# Nanobody variants against 4-hydroxyphenylpyruvate dioxygenase

The target was bacterial 4-hydroxyphenylpyruvate dioxygenase, with this sequence: MTINFNPLGTDGFEFVEYTAATDDGINDLKRLFDSLGFAEIAKHRSKEAWLYRQGDINFIVNAQPHSQAEEFARIHGPSVCGMAFRVEDAAKAMAHALENGGEQYVTEIGPMELSIPAIYGIGESLLYFVDRYGSSSIYDVDFKFYPDAQKRLAEQDVGSMNWTTLLTT

Starting nanobody, numbered sequentially along the chain: QVQLQESGGGLVQAGGSLRLSCAASGSISSFLSLGWYRQAPGKQRELVAVIIFIPIMYADSVKGRFTISRDNAKNTVYLQMDSLRPEDTAVYYCNAVRLKDSLEEYWGQGTQVTVSS

Here is the predicted structure of the unmutated complex.
């Protein structure tokens, strides 16, 4: 049985996680996202990760040392190291993925961190299952929003962007 | 140094279709961002469609009518434009961004698309 990553037939993704092998590469990713009309609105409470947003689109820049993202960037260079799919029930989606040969990503979760179930994808990127979307609550747990986050979002000077995700083969 | 050359622009009646091509002089397989921008007379250049490694994003004004794609074997990015409207009239620019030692951004010279009523 195929996992339905987009049960409502809309955009299918909650966030995309990008990484790079060097500090300069991370800063270049941030500059690229700024140029595309994203605003940096939050930093992860305990990790070197930043939340970029434009409308309903969320990108995470992940520079955490000694992490899956760092290892992914070492092997592949600047790239997408994770993608979060919108599902109806994250626990059910994880169970189904494991039954079909998926390999769970296991990491240490801090006492005040949200546990988002994930499996390994292509090239050992991460595929997260999110069942709380259309709300800021999944980011409120792990990220500290900047005091001027809403001002940054209001000052964006790009037209509305939406995304349609097709996996490229 | 990668060079980008757009083609496929022209004059078309409203409701018609055009396919823009952006040929790169080198490999595009490792580019982080591949996109199309447009600029109408008297307006600012605006993002139309972009592939950011895997995710594809479209401006609201073109969603459902335009399709961005890539052919890595031909080092070419495409913009299929269907159901064209007079407000789609603009110069269309190909943009590519690669991150190696530093951020490398490339622009084409543009191709004119004119949609008549």
């Amino acid at each position: 049985m195929t996992i339905n990553f987009n049960p409502l037939g809309t955009d299918g993704f909650e966030f995309v996680e990008y990484t790079a092998a060097t500090d300069d590469g991370i800063n270049d990713l941030k500059r690229l996202f700024d140029s595309l009309g994203f605003a940096e609105i939050a930093k992860h409470r305990s990790k070197e990760a930043w939340l970029y947003r434009q409308g309903d689109i969320n990108f995470i820049v992940n520079a955490q040392p000694h992490s899956q993202a760092e290892e992914f960037a070492r092997i592949h260079g600047p790239s997408v190291c994770g993608m979060a799919f919108r599902v109806e029930d994250a626990a059910k989606a994880m169970a189904h993925a494991l039954e079909n040969g998926g390999e769970q990503y296991v990491t240490e979760i801090g006492p005040m961190e949200l546990s988002i179930p994930a499996i390994y994808g292509i090239g050992e990127s991460l595929l997260y299952f999110v069942d709380r979307y259309g709300s800021s609550s999944i980011y409120d747990v792990d990220f500290k929003f900047y005091p001027d986050a809403q001002k940054r979002l209001a000052e964006q000077d790009v037209g509305s962007m939406n995304w349609t995700t097709l996996l490229t083969t | 140094q990668v060079q980008l050359q757009e083609s496929g622009g022209g004059l078309v009646q409203a409701g018609g279709s055009l396919r823009l091509s952006c040929a790169a002089s080198g490999s595009i397989s490792s580019f982080l961002s591949l996109g199309w921008y447009r600029q109408a007379p008297g307006k600012q250049r605006e993002l139309v469609a972009v592939i950011i490694f895997i995710p594809i994003m479209y401006a609201d004004s073109v969603k459902g009518r335009f399709t961005i794609s890539r052919d890595n074997a031909k080092n070419t990015v495409y913009l299929q434009m269907d159901s064209l409207r007079p407000e789609d009239t603009a110069v269309y620019y190909c943009n590519a961004v690669r991150l190696k030692d530093s951020l490398e951004e490339y622009w084409g010279q543009g191709t004119q698309v004119t949609v008549s009523s």

All structures here were computed, and every binding outcome came from a prediction about the interface rather than from a measurement.

## 1. I52V

I52V, in CDR2, improved predicted binding over the starting design and became the reference. Like isoleucine, Val52 made a backbone hydrogen bond to target Tyr18 and lay against target Tyr18, Leu36 and Phe59. Nearby, binder Ile54 gained a contact with target Leu166. Valine is also β-branched and hydrophobic but one carbon smaller, which may have let the loop settle more comfortably.

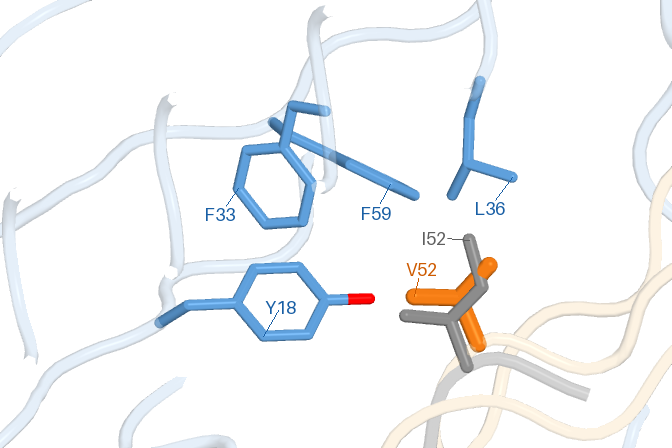
I52V beside target Tyr18, Phe33, Leu36 and Phe59, with the old side chain gray, the new one orange and target residues blue. Only one of the repeated predictions is pictured each time, with dashes for its possible hydrogen bonds; the description keeps to bonds found in a majority of the models.

## 2. M57S

The CDR2 change M57S reduced predicted binding and was dropped. Met57 had rested in a hydrophobic patch formed by target Phe38, Ile57, Phe59 and Met161, whereas serine met only target Trp163. The pose shifted, and binder Asp60 lost a hydrogen bond to target Ser160. A short polar side chain probably left the patch poorly filled.

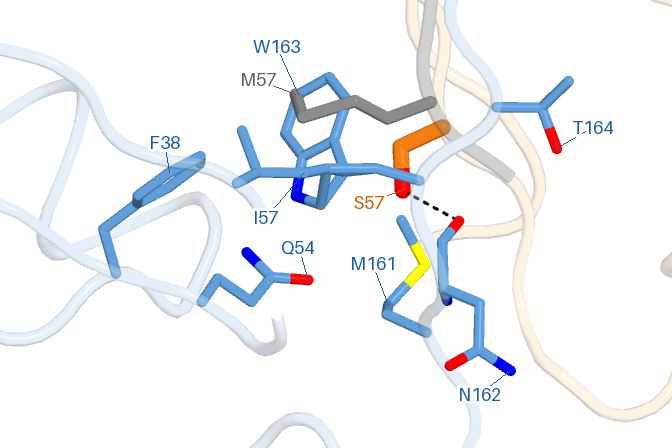
M57S with target Phe38, Ile57, Met161 and Trp163.

## 3. F53W

With F53W in CDR2, predicted binding was essentially unchanged, so Phe53 stayed. Tryptophan kept the contact with target Val80 and added target Ser79. Binder Pro55 picked up target Phe13, but binder Val52 lost target Leu36. The larger ring seemed to fit, redistributing contacts without a net benefit.

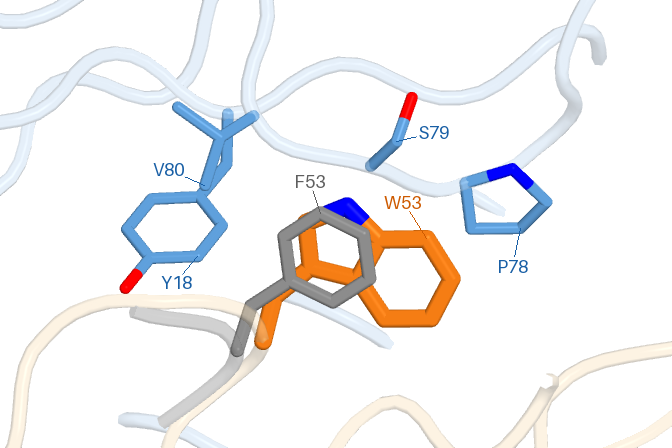
F53W near target Tyr18, Pro78, Ser79 and Val80.

## 4. M57I

M57I, in CDR2, scored below the reference and was not kept. Isoleucine touched the same target residues as methionine: Phe38, Ile57, Phe59 and Met161. Elsewhere, binder Ile54 lost target Leu166, and binder Asp60 lost a hydrogen bond to target Ser160. Hydrophobicity alone appeared insufficient, perhaps because a branched side chain adapts less readily than flexible methionine.

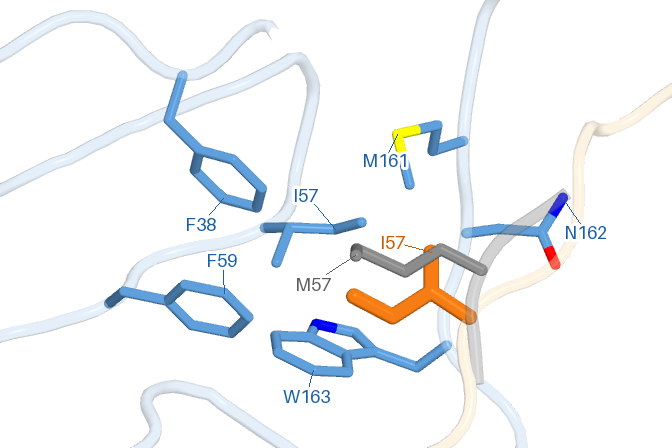
M57I among target Phe38, Ile57, Phe59 and Met161.

## 5. A59Y

A59Y, at the end of CDR2, scored about level with the reference, which was retained. Alanine had only grazed target Ser160 and Met161. Tyrosine reached target Gly159, while a hydrogen bond from binder Asp60 to target Ser160 disappeared. The gain and loss may have offset each other.

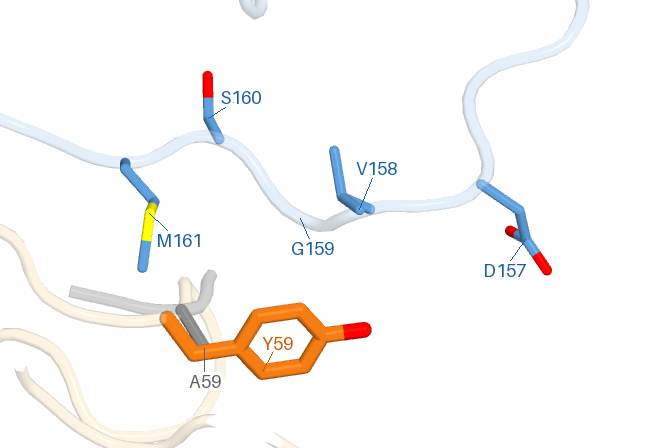
A59Y alongside target Gly159, Ser160 and Met161.

## 6. P55W

The calculation strongly disfavored P55W in CDR2, and proline stayed. Pro55 had nestled against target Val16, Phe59 and Trp163; tryptophan contacted target Phe13, Val16, Trp163 and Thr165. New interactions appeared elsewhere, including a backbone hydrogen bond between binder Ile54 and target Leu166.

However, binder Val52 lost its backbone hydrogen bond to target Tyr18, binder Ile54 left target Val80, and binder Ser33 left target Leu32. Compact, rigid proline probably held the loop in a shape that the added contacts could not make up for.

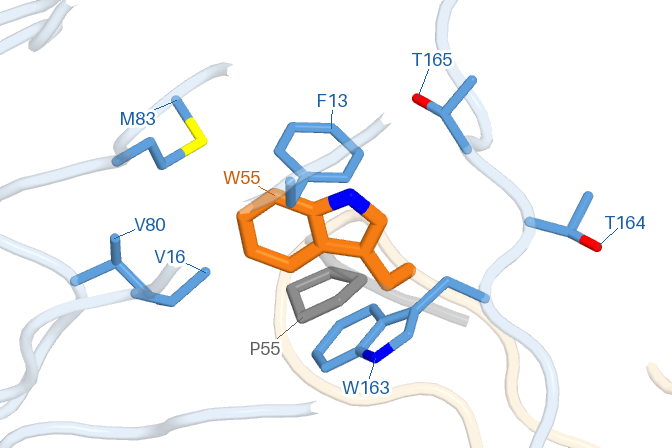
P55W with target Phe13, Val16, Trp163 and Thr165.

## 7. S33P

The CDR1 variant S33P was predicted to bind far more weakly and was discarded. Proline still touched target Leu32, as serine had, but the pose moved. Binder Val52 separated from target Leu36, and binder Ile54 from target Val80 and Leu166. Proline restricts the backbone and removes its amide hydrogen, so a local distortion may have spread to CDR2.

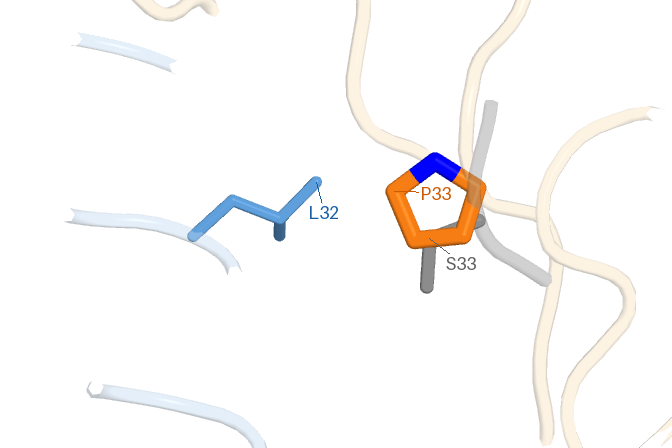
S33P next to target Leu32.

## 8. S33M

Predicted binding was reduced by S33M in CDR1, leaving the reference in place. Methionine exchanged serine's contact with target Leu32 for one with target Leu36. Binder Val52 lost its own contact with that leucine, and binder Ile54 lost target Leu166. The longer side chain may have competed for space that CDR2 already used.

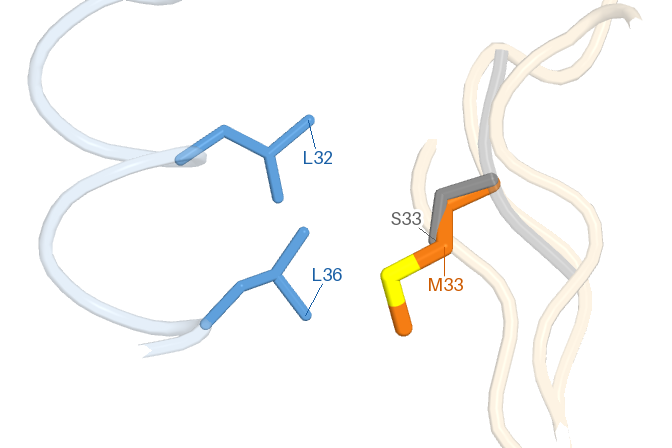
S33M with target Leu32 and Leu36.

## 9. Y58K

Y58K, in CDR2, was disfavored by the calculation and set aside. In the reference, Tyr58 only brushed target Ser160, Met161, Asn162 and Thr164. Lys58 showed backbone hydrogen bonding with target Asn162, but binder Met57 lost target Met161. Backbone pairing did not require lysine, since tyrosine had made it in the starting design. The aromatic residue may have supported this stretch of strand better.

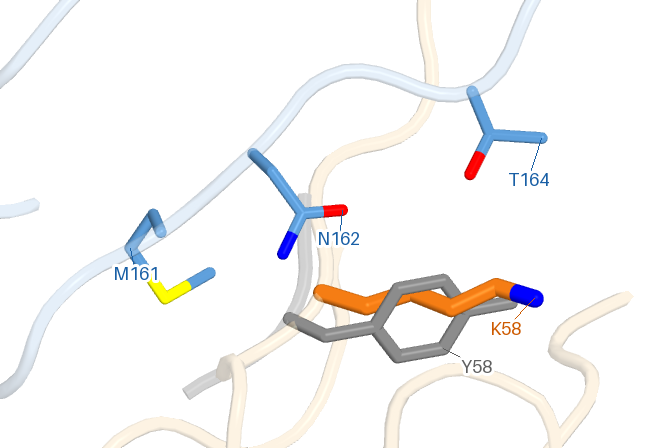
Y58K beside target Met161, Asn162 and Thr164.

## 10. V50M

V50M, at the start of CDR2, scored below the reference and was not carried forward. Valine had made only glancing contact with target Leu36 and Met161, while methionine settled against that leucine. Binder Ile56 lost its backbone hydrogen bond with target Thr164, and binder Ser33 and Lys63 lost target Leu32 and Asn162, respectively. The extra length plausibly crowded the interface and loosened the strand pairing.

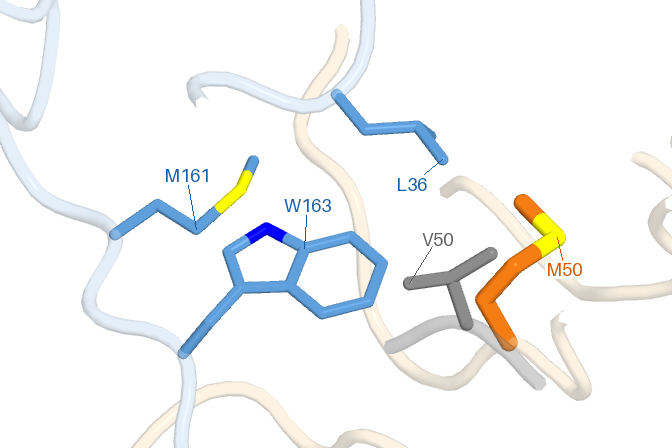
V50M near target Leu36, Met161 and Trp163.

## 11. L99M

The CDR3 change L99M left predicted binding about the same, and leucine was retained. Both side chains lay against target Asp28, Leu29 and Pro78. Methionine also reached target Gly25, while binder Val52 lost target Phe59. Either of these similarly sized hydrophobic residues appeared adequate here.

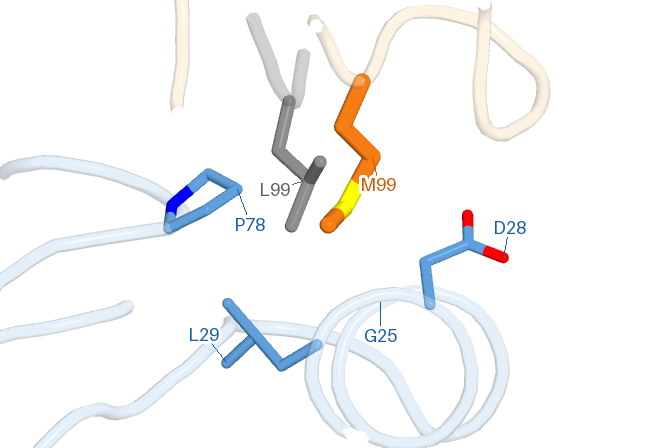
L99M with target Gly25, Asp28, Leu29 and Pro78.

## 12. A59N

A59N in CDR2 was neither favored nor disfavored, so Ala59 remained. Alanine's faint contacts with target Ser160 and Met161 gave way to an asparagine with no consistent partner. Binder Ile54, Ile56 and Met57 lost packing against target Leu166, Thr164 and Met161, respectively. The contacts did not explain why these losses carried no clear cost.

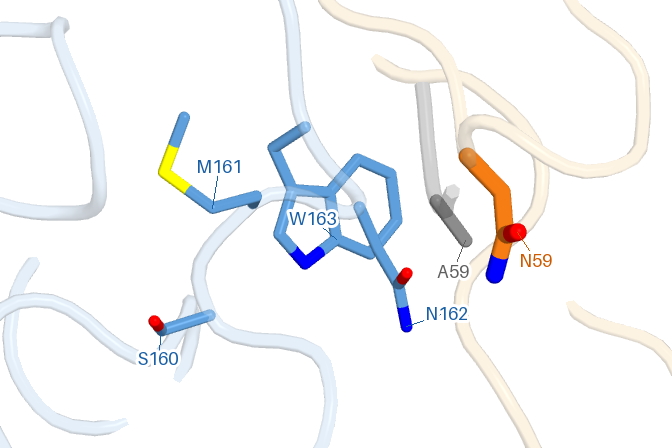
A59N alongside target Ser160, Met161, Asn162 and Trp163.

## 13. M57W

M57W, in CDR2, greatly reduced predicted binding and was dropped. Where methionine had engaged target Phe38, Ile57, Phe59 and Met161, tryptophan found no lasting contact, and the binder shifted. The backbone hydrogen bond from binder Ile56 to target Thr164 disappeared, as did the contacts of binder Ser33 with target Leu32 and binder Ile54 with target Leu166. The rigid indole was probably too large for this site.

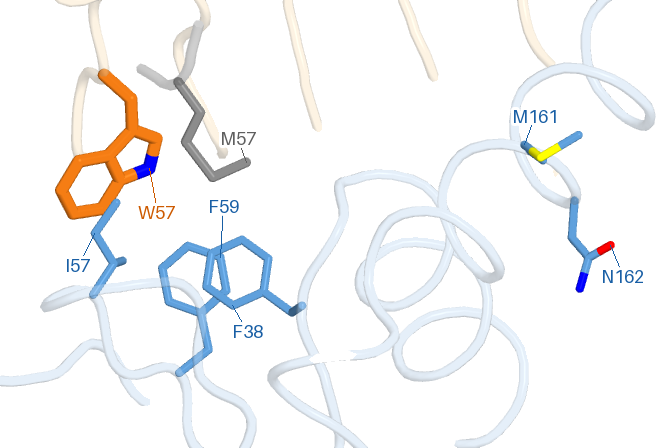
M57W with target Phe38, Ile57, Phe59 and Met161.

## 14. S102G

The CDR3 variant S102G was predicted to bind more tightly and became the reference, carrying I52V with it. Serine and glycine both merely skimmed target Asp28, so the contacts did not account for the gain. Glycine might have eased the loop by allowing backbone angles that are less comfortable for serine.

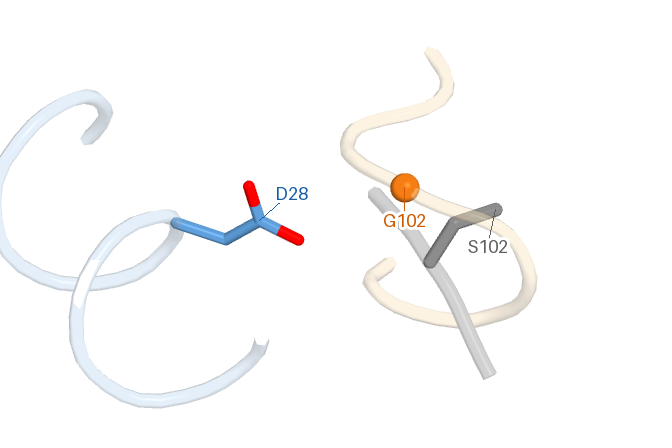
S102G near target Asp28.

## 15. L103Y

L103Y, in CDR3, scored above the reference and was carried forward with I52V and S102G. Tyrosine preserved leucine's contacts with target Asp28 and Leu32 and added Arg31 on the same target helix, although binder Met57 lost target Phe59. An aromatic ring with a polar tip may suit this surface, where charged residues border a hydrophobic one.

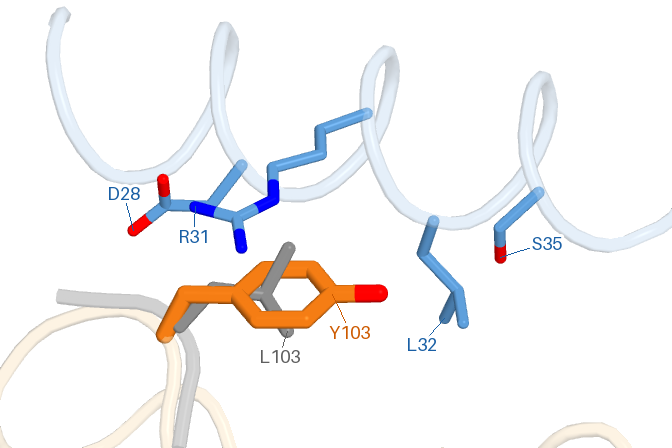
L103Y beside target Asp28, Arg31, Leu32 and Ser35.

## 16. S33A

Predicted binding was effectively unchanged by S33A in CDR1, and serine stayed. Alanine touched target Leu32 just as serine had. Set beside the proline and methionine variants, this suggested that small size and an unrestricted backbone mattered more than the hydroxyl.

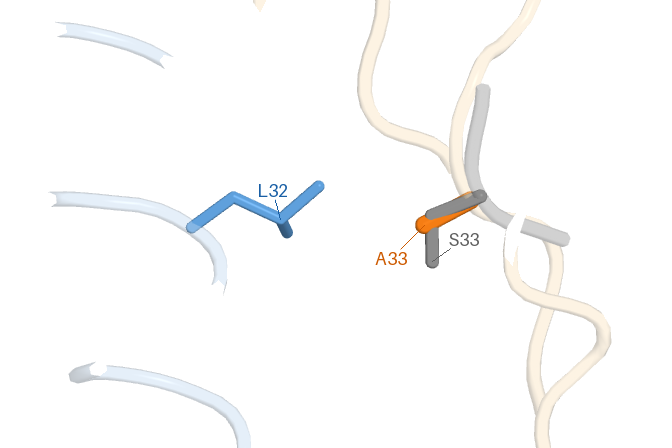
S33A next to target Leu32.

## The final design and what the predictions favored

The best design combined I52V, S102G and L103Y. It was predicted to bind far more tightly than the starting nanobody, and its interface was modelled with confidence.

Final sequence: QVQLQESGGGLVQAGGSLRLSCAASGSISSFLSLGWYRQAPGKQRELVAVIVFIPIMYADSVKGRFTISRDNAKNTVYLQMDSLRPEDTAVYYCNAVRLKDGYEEYWGQGTQVTVSS

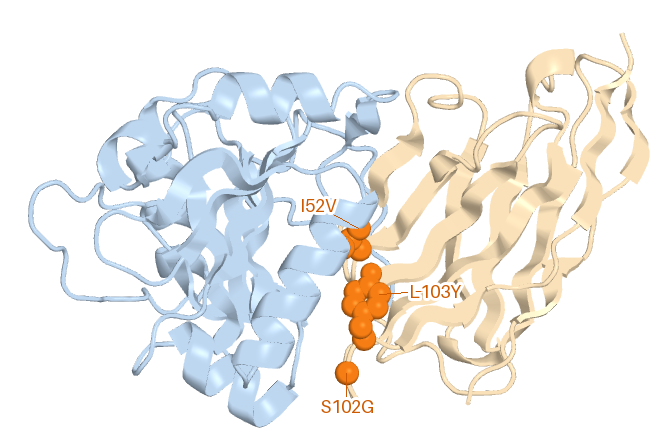
The final complex, with the target pale blue, the binder pale orange and the side chains changed by I52V, S102G and L103Y as orange spheres.

The predictions favored an interface carried mainly by a hydrophobic CDR2. Valine was preferred to isoleucine at binder position 52, against target Tyr18, Leu36 and Phe59. Either aromatic residue tried at 53 served, and binder Ile54 covered target Val80 and Met83. Compact proline was favored at 55 and flexible methionine at 57, where smaller, branched and bulkier replacements all scored lower.

Binder Ile56, Tyr58 and Asp60 paired through their backbones with target Thr164, Asn162 and Ser160, and tyrosine was preferred to lysine at 58. Binder position 59 tolerated tyrosine or asparagine without benefit.

Along the target helix bearing Asp28, Arg31 and Leu32, the calculation favored tyrosine at binder position 103 with glycine beside it at 102. It accepted leucine or methionine at 99, and serine or alanine at 33. The changes to avoid, by these predictions, were proline at binder position 33, methionine at 33 or 50, and tryptophan at 55 or 57. New contacts generally did not help when they came at the expense of the packing and backbone hydrogen bonds that CDR2 already made.